The target was ferrous iron transport protein A from Betaproteobacteria.

Target sequence: MKSPAHLQTNPSLPTQPVFPLSMASEGARVRVVSFVNGGAFNRRLTEIGINIGAELIVRQCQCGGMVLMRGNARIAIGFGMAHKIAVSPVEP

Starting nanobody, numbered sequentially along the chain: QVQLVESGGGLVQAGGSLRLSCAASRRTSNIITMAWFRQAPGKEREFVAKIEYEDDSTTYGDSVKGRFTISRDKGKNTVYLQMDSLKPEDTAVYYCAALDGLIIGGRLRYEFYWGQGTQVTVSS

This is the structural model for those sequences.
């Protein structure tokens, strides 16, 4: 990955929808686009590895929340936080 | 393209029940997930429940688990939310949401839609 144009600014056609992370199914691969709230919420999410541009895989949807993978790291978040995270699908 | 229309909201006493419906107005979609969200005045939108169309697995927010049941009609793009043991804290506008999938050029492309919402008011 020398140039990120294929990976980060890939589409000359920005046609991917943005939806709440809480809507993502098990196995989905998504990229964080934005947060509904600013400030402290963004800081807390970034501290646990959920920053804008992060690619996440949904491992599990249960127990009032979600288990996500960022690389090899497992991150558990509640649906209260998940619905405030706007994501878009990632095809690879 | 797809319009989601919620119905079944209204005024109910605490401890009562309501059944919400959400119908997609357009045929021919490959719905992946349908869900309910809610928003009380002055509060942020909250996840309530979702159902995965592939295997009908369901997921609930902690505040409604055990009291609410999401289900759907197979063969129609209609989802239901059965709400039992209602509390004043359940008062909100309830929104249906759908994640739709399309295959375009061999690639999966998602579409996402919100409904207009239906008011549920639970009196004490």
């Amino acid at each position: 990955m020398k140039s990120p144009a294929h990976l980060q600014t890939n589409p000359s056609l920005p046609t991917q929808p943005v939806f709440p992370l809480s809507m993502a199914s098990e196995g989905a691969r998504v990229r964080v686009v934005s947060f509904v709230n600013g400030g402290a919420f963004n800081r807390r999410l970034t501290e646990i590895g959920i920053n804008i541009g992060a690619e996440l895989i949904v491992r599990q949807c249960q127990c009032g929340g979600m288990v996500l993978m960022r690389g090899n790291a497992r991150i558990a978040i509640g649906f209260g936080m998940a619905h405030k995270i706007a994501v878009s699908p990632v095809e690879p | 393209q797809v319009q989601l229309v919620e119905s079944g909201g209204g005024l109910v006493q605490a401890g009562g029940s309501l059944r919400l419906s959400c119908a997609a107005s357009r045929r021919t979609s490959n719905i992946i997930t349908m869900a309910w969200f809610r928003q009380a005045p002055g509060k942020e939108r909250e996840f309530v429940a979702k159902i995965e169309y592939e295997d009908d697995s369901t997921t609930y927010g902690d505040s409604v688990k055990g009291r609410f049941t999401i289900s759907r009609d197979k063969g129609k793009n209609t989802v239901y939310l059965q709400m039992d043991s209602l509390k004043p804290e359940d008062t909100a506008v309830y929104y249906c949401a759908a994640l739709d999938g399309l295959i375009i050029g061999g690639r999966l492309r998602y579409e996402f839609y919100w409904g207009q919402g239906t008011q549920v008011t639970v009196s004490s």

All structures and binding effects described here came from computation rather than measurement.

## Mutant 1: R107Y/Y110H/E111D

Versus the starting design, R107Y/Y110H/E111D was predicted to be about an equally good binder. In the binder's CDR3, His110 kept the tyrosine's contacts with target Pro17 and Pro89 and made a backbone hydrogen bond to Gln16. Tyr107 reached target Asn10, whereas the arginine had grazed Glu91, and position 111 still only brushed Pro17. With the main ring contacts preserved, little had changed, and the starting sequence remained the working design.

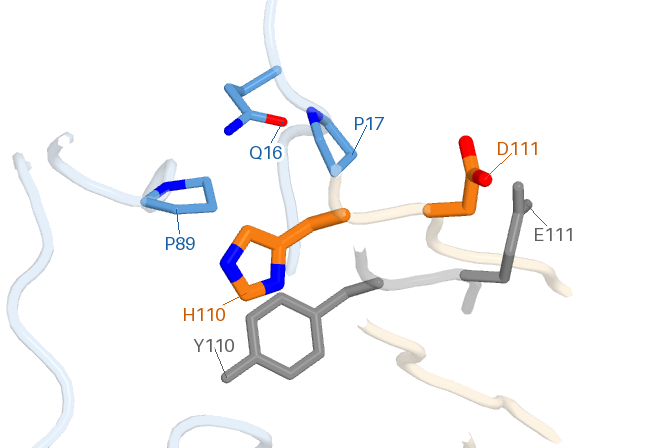
Y110H and E111D are shown near target Gln16, Pro17 and Pro89, with old side chains gray, new ones orange and target residues blue. Throughout, dashed lines are the polar contacts of just the one model drawn; the text follows the consensus of the predictions, so the two can differ.

## Mutant 2: I32D/E111G

As a result of I32D/E111G, predicted affinity was gained. Ile32 in CDR1 had only skimmed target Ser25, but aspartate hydrogen-bonded to it, a plausible advantage beside a hydroxyl group. Gly111 remained marginal to the interface. The binder's Glu52 moved its hydrogen bond from target Ser25 to the Glu26 backbone, and binder Tyr60 gained a backbone bond with target Gly64. Neither mutation could be credited alone, and both entered the working design.

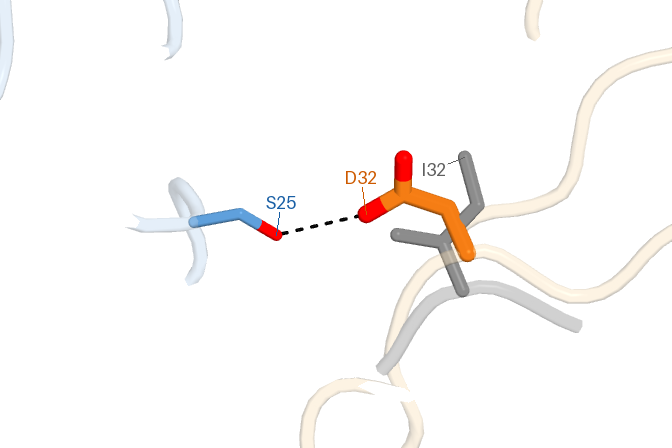
I32D is shown beside target Ser25.

## Mutant 3: T33I/L99A/R109E

The flag on T33I/L99A/R109E was a large predicted affinity loss, and the mutant could not be placed reliably on the target. Binder Thr33 and Leu99 had rested against target Met23, with Leu99 also touching Phe19, while Arg109 had hydrogen-bonded to the backbone of target Pro14 and Thr15. Alanine removed nonpolar surface, and glutamate could not donate those bonds. Either could have mattered, as could the bulkier Ile33.

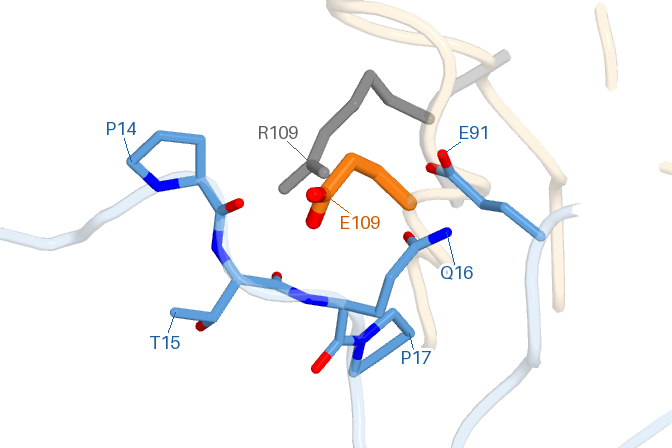
R109E is laid onto the earlier design's pose near target Pro14, Thr15, Gln16 and Pro17.

## Mutant 4: R109K/F112W

With R109K/F112W in place, modelled binding was much weaker than for the working design, and no dependable complex emerged. Phe112 in CDR3 had nestled among target Pro17, Phe19, Pro20 and Met23, a nonpolar patch that may have lacked room for tryptophan. Lysine kept the charge at binder position 109 but lacked arginine's broad hydrogen-bonding group.

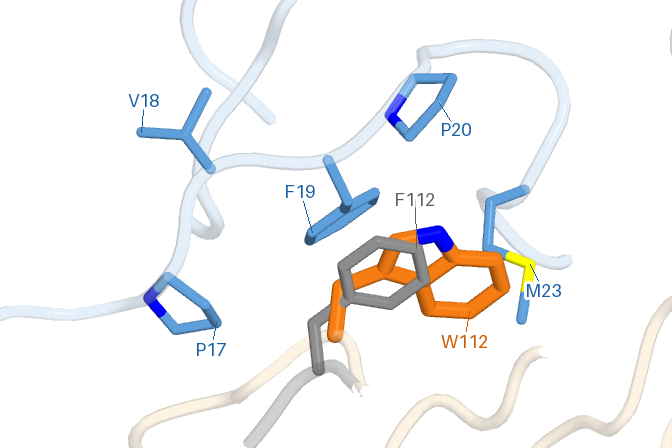
F112W is overlaid on the earlier pose among target Pro17, Phe19, Pro20 and Met23.

## Mutant 5: A97T/L99F/G111S

In the A97T/L99F/G111S mutant, the binder's predicted hold was far weaker, with no trustworthy binding geometry. Binder Ala97 and Leu99 had both touched target Met23, and Leu99 also met Phe19. Enlarging both could have crowded the methionine. Ser111 replaced a residue that had hardly touched the target, making it a less obvious suspect.

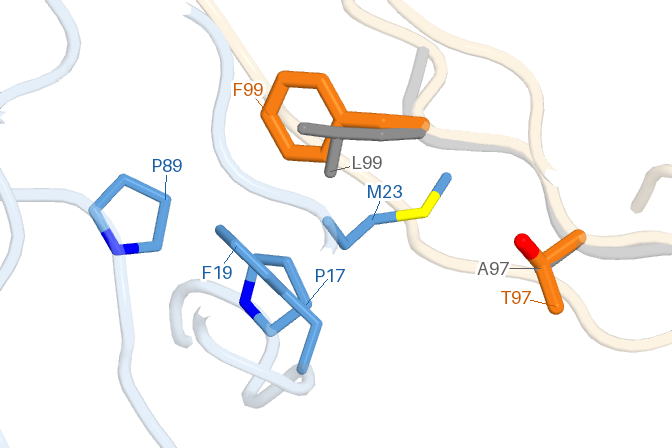
L99F and A97T are superimposed on the earlier pose near target Phe19 and Met23.

## Mutant 6: T28G/I103R/Y110H

Versus the working design, T28G/I103R/Y110H was probably the weaker binder. Binder positions 28 and 103 made no lasting contact before or after. Tyr110 had lain against target Pro17 and Pro89 and made a backbone bond to Gln16, but His110 merely grazed Pro17. Binder Glu52 also lost its bond to target Glu26. Histidine had kept the proline contacts in mutant 1, so its fit apparently depended on the surrounding sequence.

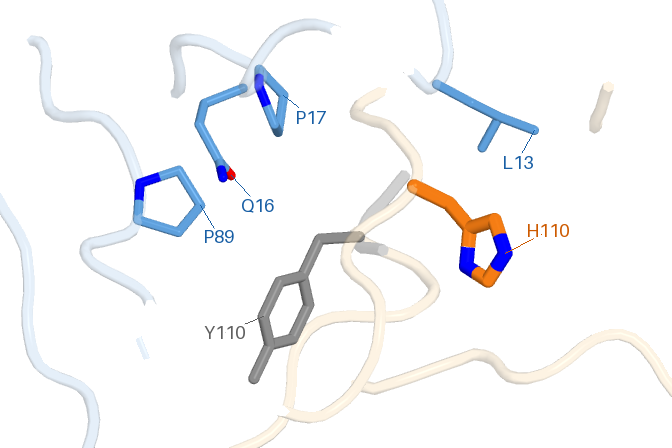
Y110H is shown with target Gln16, Pro17 and Pro89.

## Mutant 7: E52T/F112T

As a result of E52T/F112T, much of the predicted affinity was lost, and the binding mode became uncertain. Glu52 in CDR2 had touched target Ser25 and bonded to the Glu26 backbone, which a short threonine might not reach. At binder position 112, threonine offered far less nonpolar surface than phenylalanine to the patch around target Phe19.

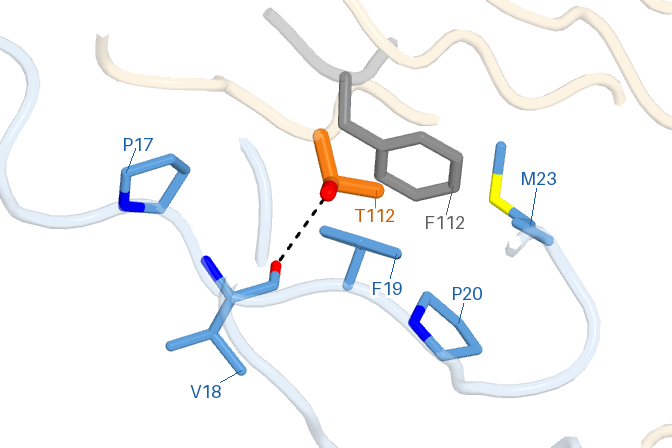
F112T is shown among target Pro17, Phe19, Pro20 and Met23.

## Mutant 8: A35N/L108F

A35N/L108F was flagged for a severe loss of predicted affinity, with no credible placement on the target. Ala35 in CDR1 had sat against target Met23, where a larger, polar asparagine would plausibly fit badly. Binder Leu108 had only brushed target Gln16 and Glu91, though a bulky ring there might have disturbed CDR3.

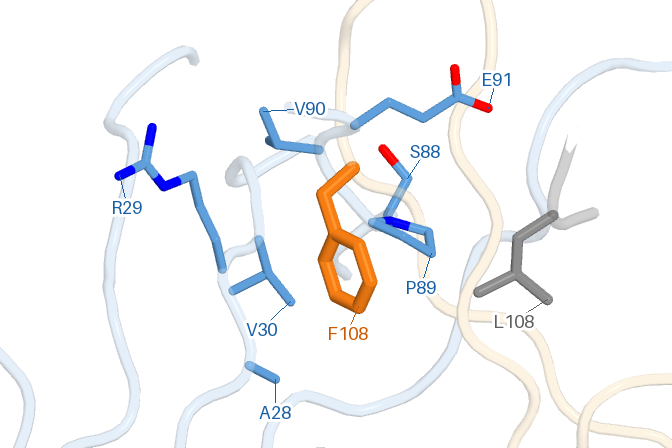
L108F is laid onto the earlier pose near target Pro89, Val90 and Glu91.

## Mutant 9: A98P/R109Y/F112V

With A98P/R109Y/F112V in place, computed binding fell far below that of the working design, and the complex was poorly defined. Binder Ala98 had scarcely touched target Met23, but proline could have distorted the base of CDR3. The mutant also gave up the arginine that bonded to target Pro14 and Thr15 and shrank the ring at 112 to a valine, leaving several possible causes.

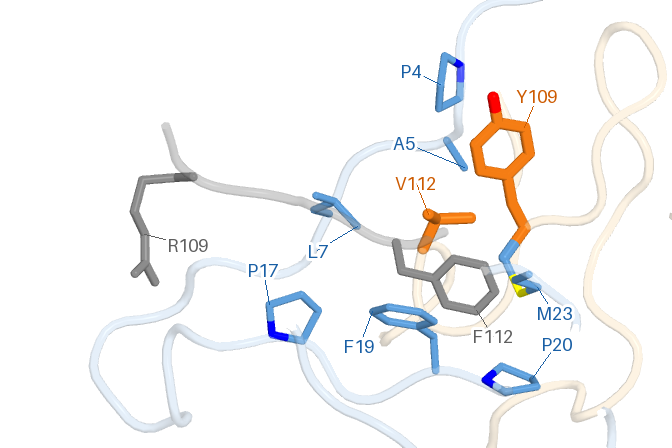
F112V and R109Y are shown with target residues including Pro17, Phe19, Pro20 and Met23.

## Mutant 10: T33Q/L108F/F112M

In the T33Q/L108F/F112M mutant, the modelled hold was much weaker, and no reliable arrangement was found. Binder Thr33 and Phe112 had both contacted target Met23. Glutamine brought a longer polar chain to that spot, while methionine at 112 stayed nonpolar but lacked a flat face for the target's prolines. Phe108, shared with mutant 8, could also have contributed.

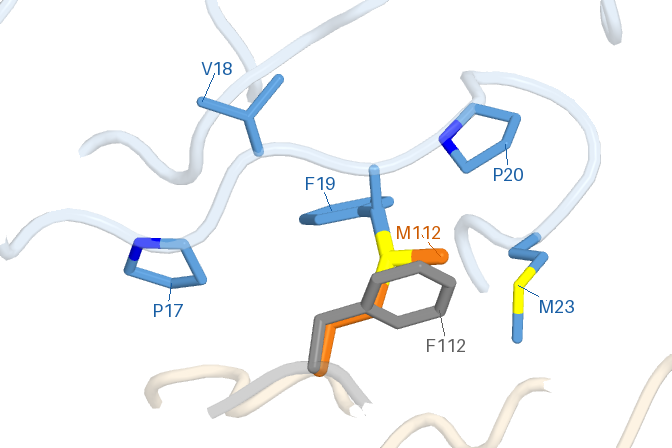
F112M is shown among target Pro17, Phe19, Pro20 and Met23.

## Mutant 11: L99I/Y110F/G111A

Versus the working design, L99I/Y110F/G111A was expected to bind about equally well. Binder Ile99 still touched target Phe19 and Met23, and Phe110 still met Pro17 and Pro89, suggesting that similar size and an aromatic ring sufficed. Ala111 stayed peripheral. The backbone bond to target Gln16 and contacts with Cys63 and Gly64 disappeared, while binder Lys50 gained contact with target Met23. The mutations were not kept.

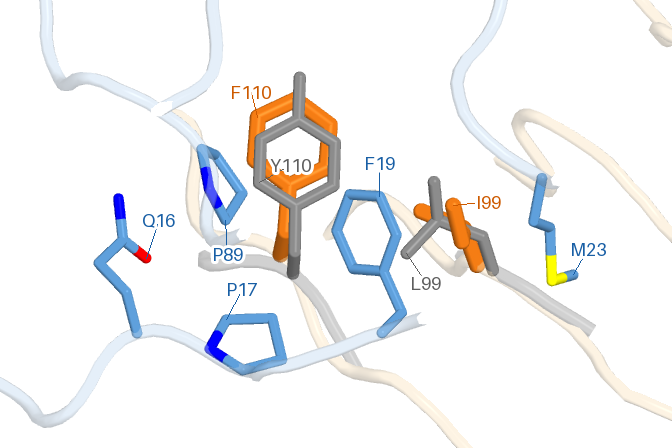
Y110F and L99I are shown near target Pro17, Phe19, Met23 and Pro89.

## Mutant 12: E54S/R107Y

As a result of E54S/R107Y, computed affinity rose. Binder Arg107 had formed a salt bridge with target Glu91, yet neither Tyr107 nor position 54, old or new, made a persistent contact. Binder Leu108 did gain a backbone hydrogen bond to target Gln16. The contacts did not fully explain the gain, especially as R107Y had also appeared in the neutral mutant 1. Both mutations joined the working design.

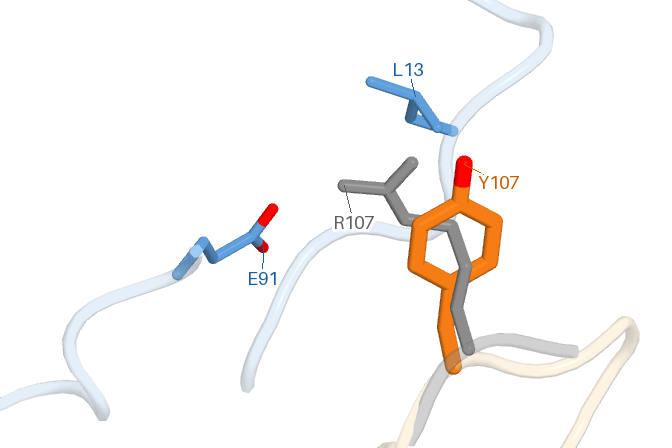
R107Y is shown with target Leu13 and Glu91.

## Mutant 13: A35R/R109K/F112W

The flag on A35R/R109K/F112W was a steep drop in predicted affinity, with the binder's position unresolved. Arginine put a long, charged chain where binder Ala35 had met target Met23. Binder Arg109 had by now only rested against target Pro14, while Phe112 still covered the nonpolar patch. R109K/F112W had already fared poorly in mutant 4, so the effect of Arg35 could not be separated.

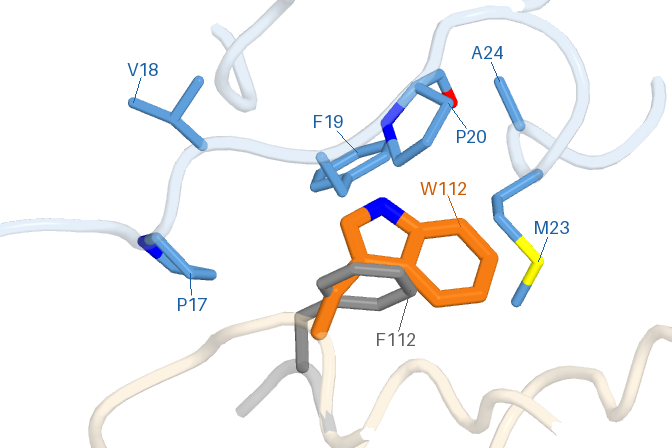
F112W is overlaid on the earlier pose beside target Pro17, Phe19, Pro20 and Met23.

## Mutant 14: T33R/R109Y/F112Y

With T33R/R109Y/F112Y in place, predicted binding was far weaker, and no convincing complex formed. Arginine at binder position 33 brought bulk and charge toward target Met23, and Tyr109 replaced the residue touching target Pro14. Tyr112 retained a ring, but its hydroxyl may have lacked a partner in the nonpolar patch.

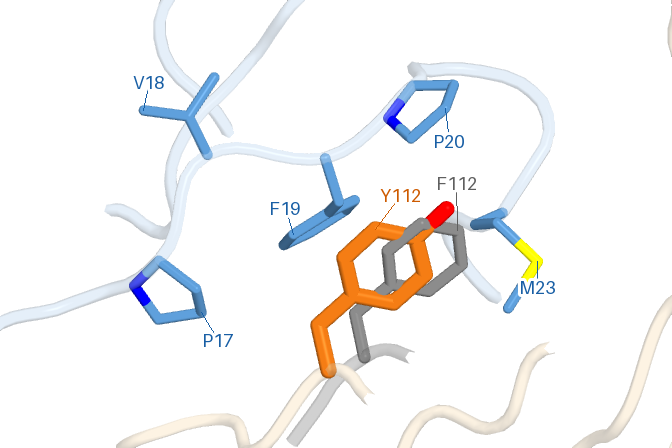
F112Y is shown among target Pro17, Phe19, Pro20 and Met23.

## Mutant 15: A97G/G111D/F112L

In the A97G/G111D/F112L mutant, the computed hold was much weaker. Binder Leu112 kept target Phe19 and Met23 but lost Pro17 and Pro20. Gly97 only skimmed Met23, and Asp111 remained marginal. Binder Thr33 also left Met23, hydrogen-bonding to target Ser25 instead, and binder Asp62 bonded to the target's Gly64 backbone. These new polar contacts apparently could not compensate for the thinner nonpolar packing.

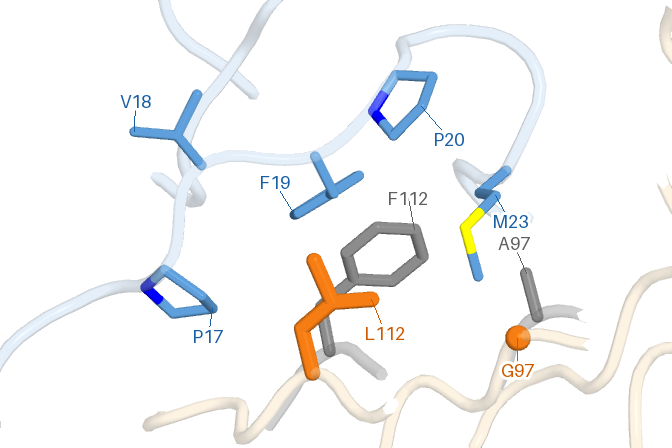
F112L and A97G are shown near target Pro17, Phe19, Pro20 and Met23.

## Mutant 16: Y107L/Y110A

Versus the working design, Y107L/Y110A was predicted to be the weaker binder. Neither residue at binder position 107 engaged the target consistently. Ala110 still touched target Pro17 but lost Pro89 and the backbone bond to Gln16. Together with the tolerated phenylalanine, this suggested that position 110 needed a ring large enough to span both prolines.

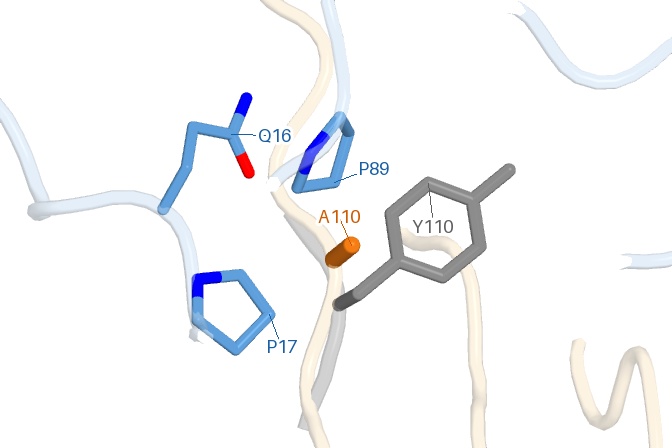
Y110A is shown with target Gln16, Pro17 and Pro89.

## Mutant 17: D55R/G101R/L108I

As a result of D55R/G101R/L108I, predicted affinity was gained. Asp55 in CDR2 had made no stable contact, whereas Arg55 formed a salt bridge with target Glu26. This charge complementarity was a likely contributor, though it was not tested alone. Binder position 101 stayed out of contact, Ile108 preserved the backbone bond to target Gln16, and binder Thr59 lost contact with target Cys61. All three mutations were carried forward.

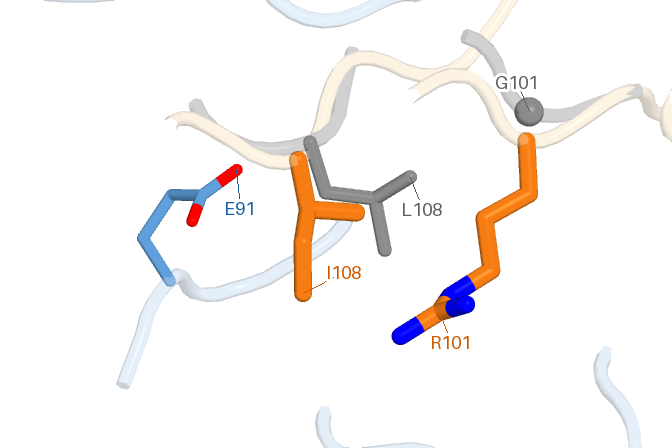
L108I and G101R are shown with target Glu91.

## Mutant 18: T58A/T59L/I103R

T58A/T59L/I103R was flagged for a predicted affinity gain and became the working design. In CDR2, Thr59 had touched target Phe79, and the longer, nonpolar leucine reached both Phe79 and Gln60. Ala58 newly grazed target Gln62, while position 103 remained out of contact. Binder Glu52 gained a hydrogen bond to target Gln60, and binder Lys65 one to the Gln62 backbone, as contacts with target Cys61 and Cys63 were lost. A better seated CDR2 was a plausible explanation.

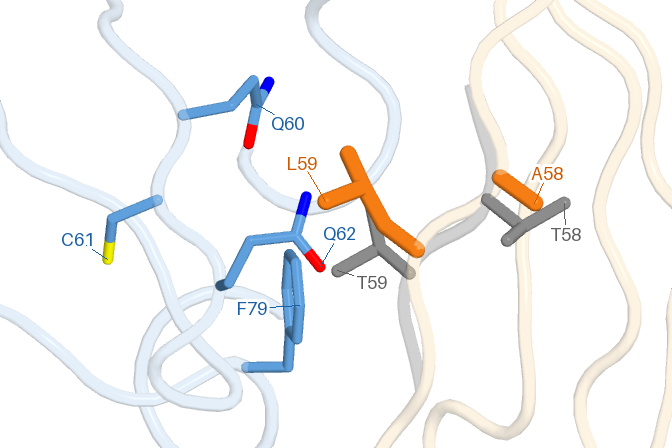
T59L and T58A are shown near target Gln60, Cys61, Gln62 and Phe79.

## What the predictions favored

The best design overall was mutant 18, which carried I32D/E54S/D55R/T58A/T59L/G101R/I103R/R107Y/L108I/E111G. It had a confidently modelled interface and was predicted to bind far better than the start.

Final sequence: QVQLVESGGGLVQAGGSLRLSCAASRRTSNIDTMAWFRQAPGKEREFVAKIEYSRDSALYGDSVKGRFTISRDKGKNTVYLQMDSLKPEDTAVYYCAALDRLRIGGYIRYGFYWGQGTQVTVSS

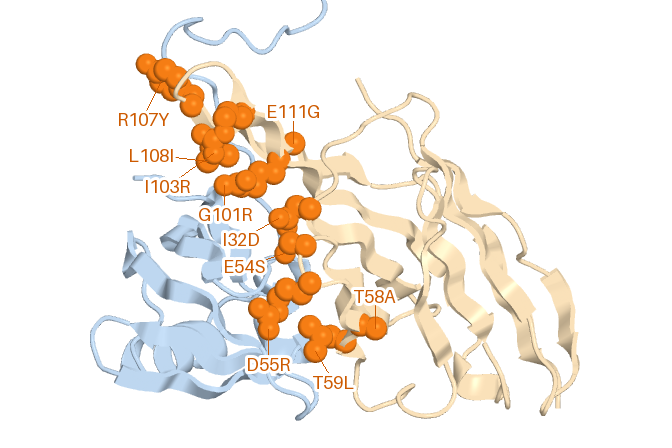
The final complex is shown with the target pale blue, the binder pale orange and side chains that differ from the start as orange spheres.

The predictions favored preserving a close nonpolar fit around target Met23 and the neighboring Pro17, Phe19 and Pro20. On the binder, that meant small residues at 33, 35 and 97, leucine or isoleucine at 99, and phenylalanine at 112. Tyrosine or phenylalanine at 110 spanned target Pro17 and Pro89. In the binder's framework, Phe37 and Arg45 met target His83 and Phe47 met Ser22 and Phe79, while Lys50 in CDR2 bonded to the target backbone, though none of these was varied.

Predicted gains came with changes around this core. The favored binder offered a hydrogen-bond acceptor at 32 for target Ser25, arginine at 55 near Glu26, and leucine at 59 against Gln60 and Phe79, while retaining Glu52 and backbone bonds from 108 and 110 to target Gln16. Arg55 still touched Glu26 in the final model, although no longer through a salt bridge.

The changes to avoid were added bulk or polarity against target Met23, a stripped-down side chain at binder position 110, and probably phenylalanine at 108. Every mutant that replaced binder Phe112 or Arg109 also fared far worse, although Arg109 was not among the final contacts. Because mutations always came in groups, these preferences remained inferences, with the contacts pointing most clearly to keeping Phe112.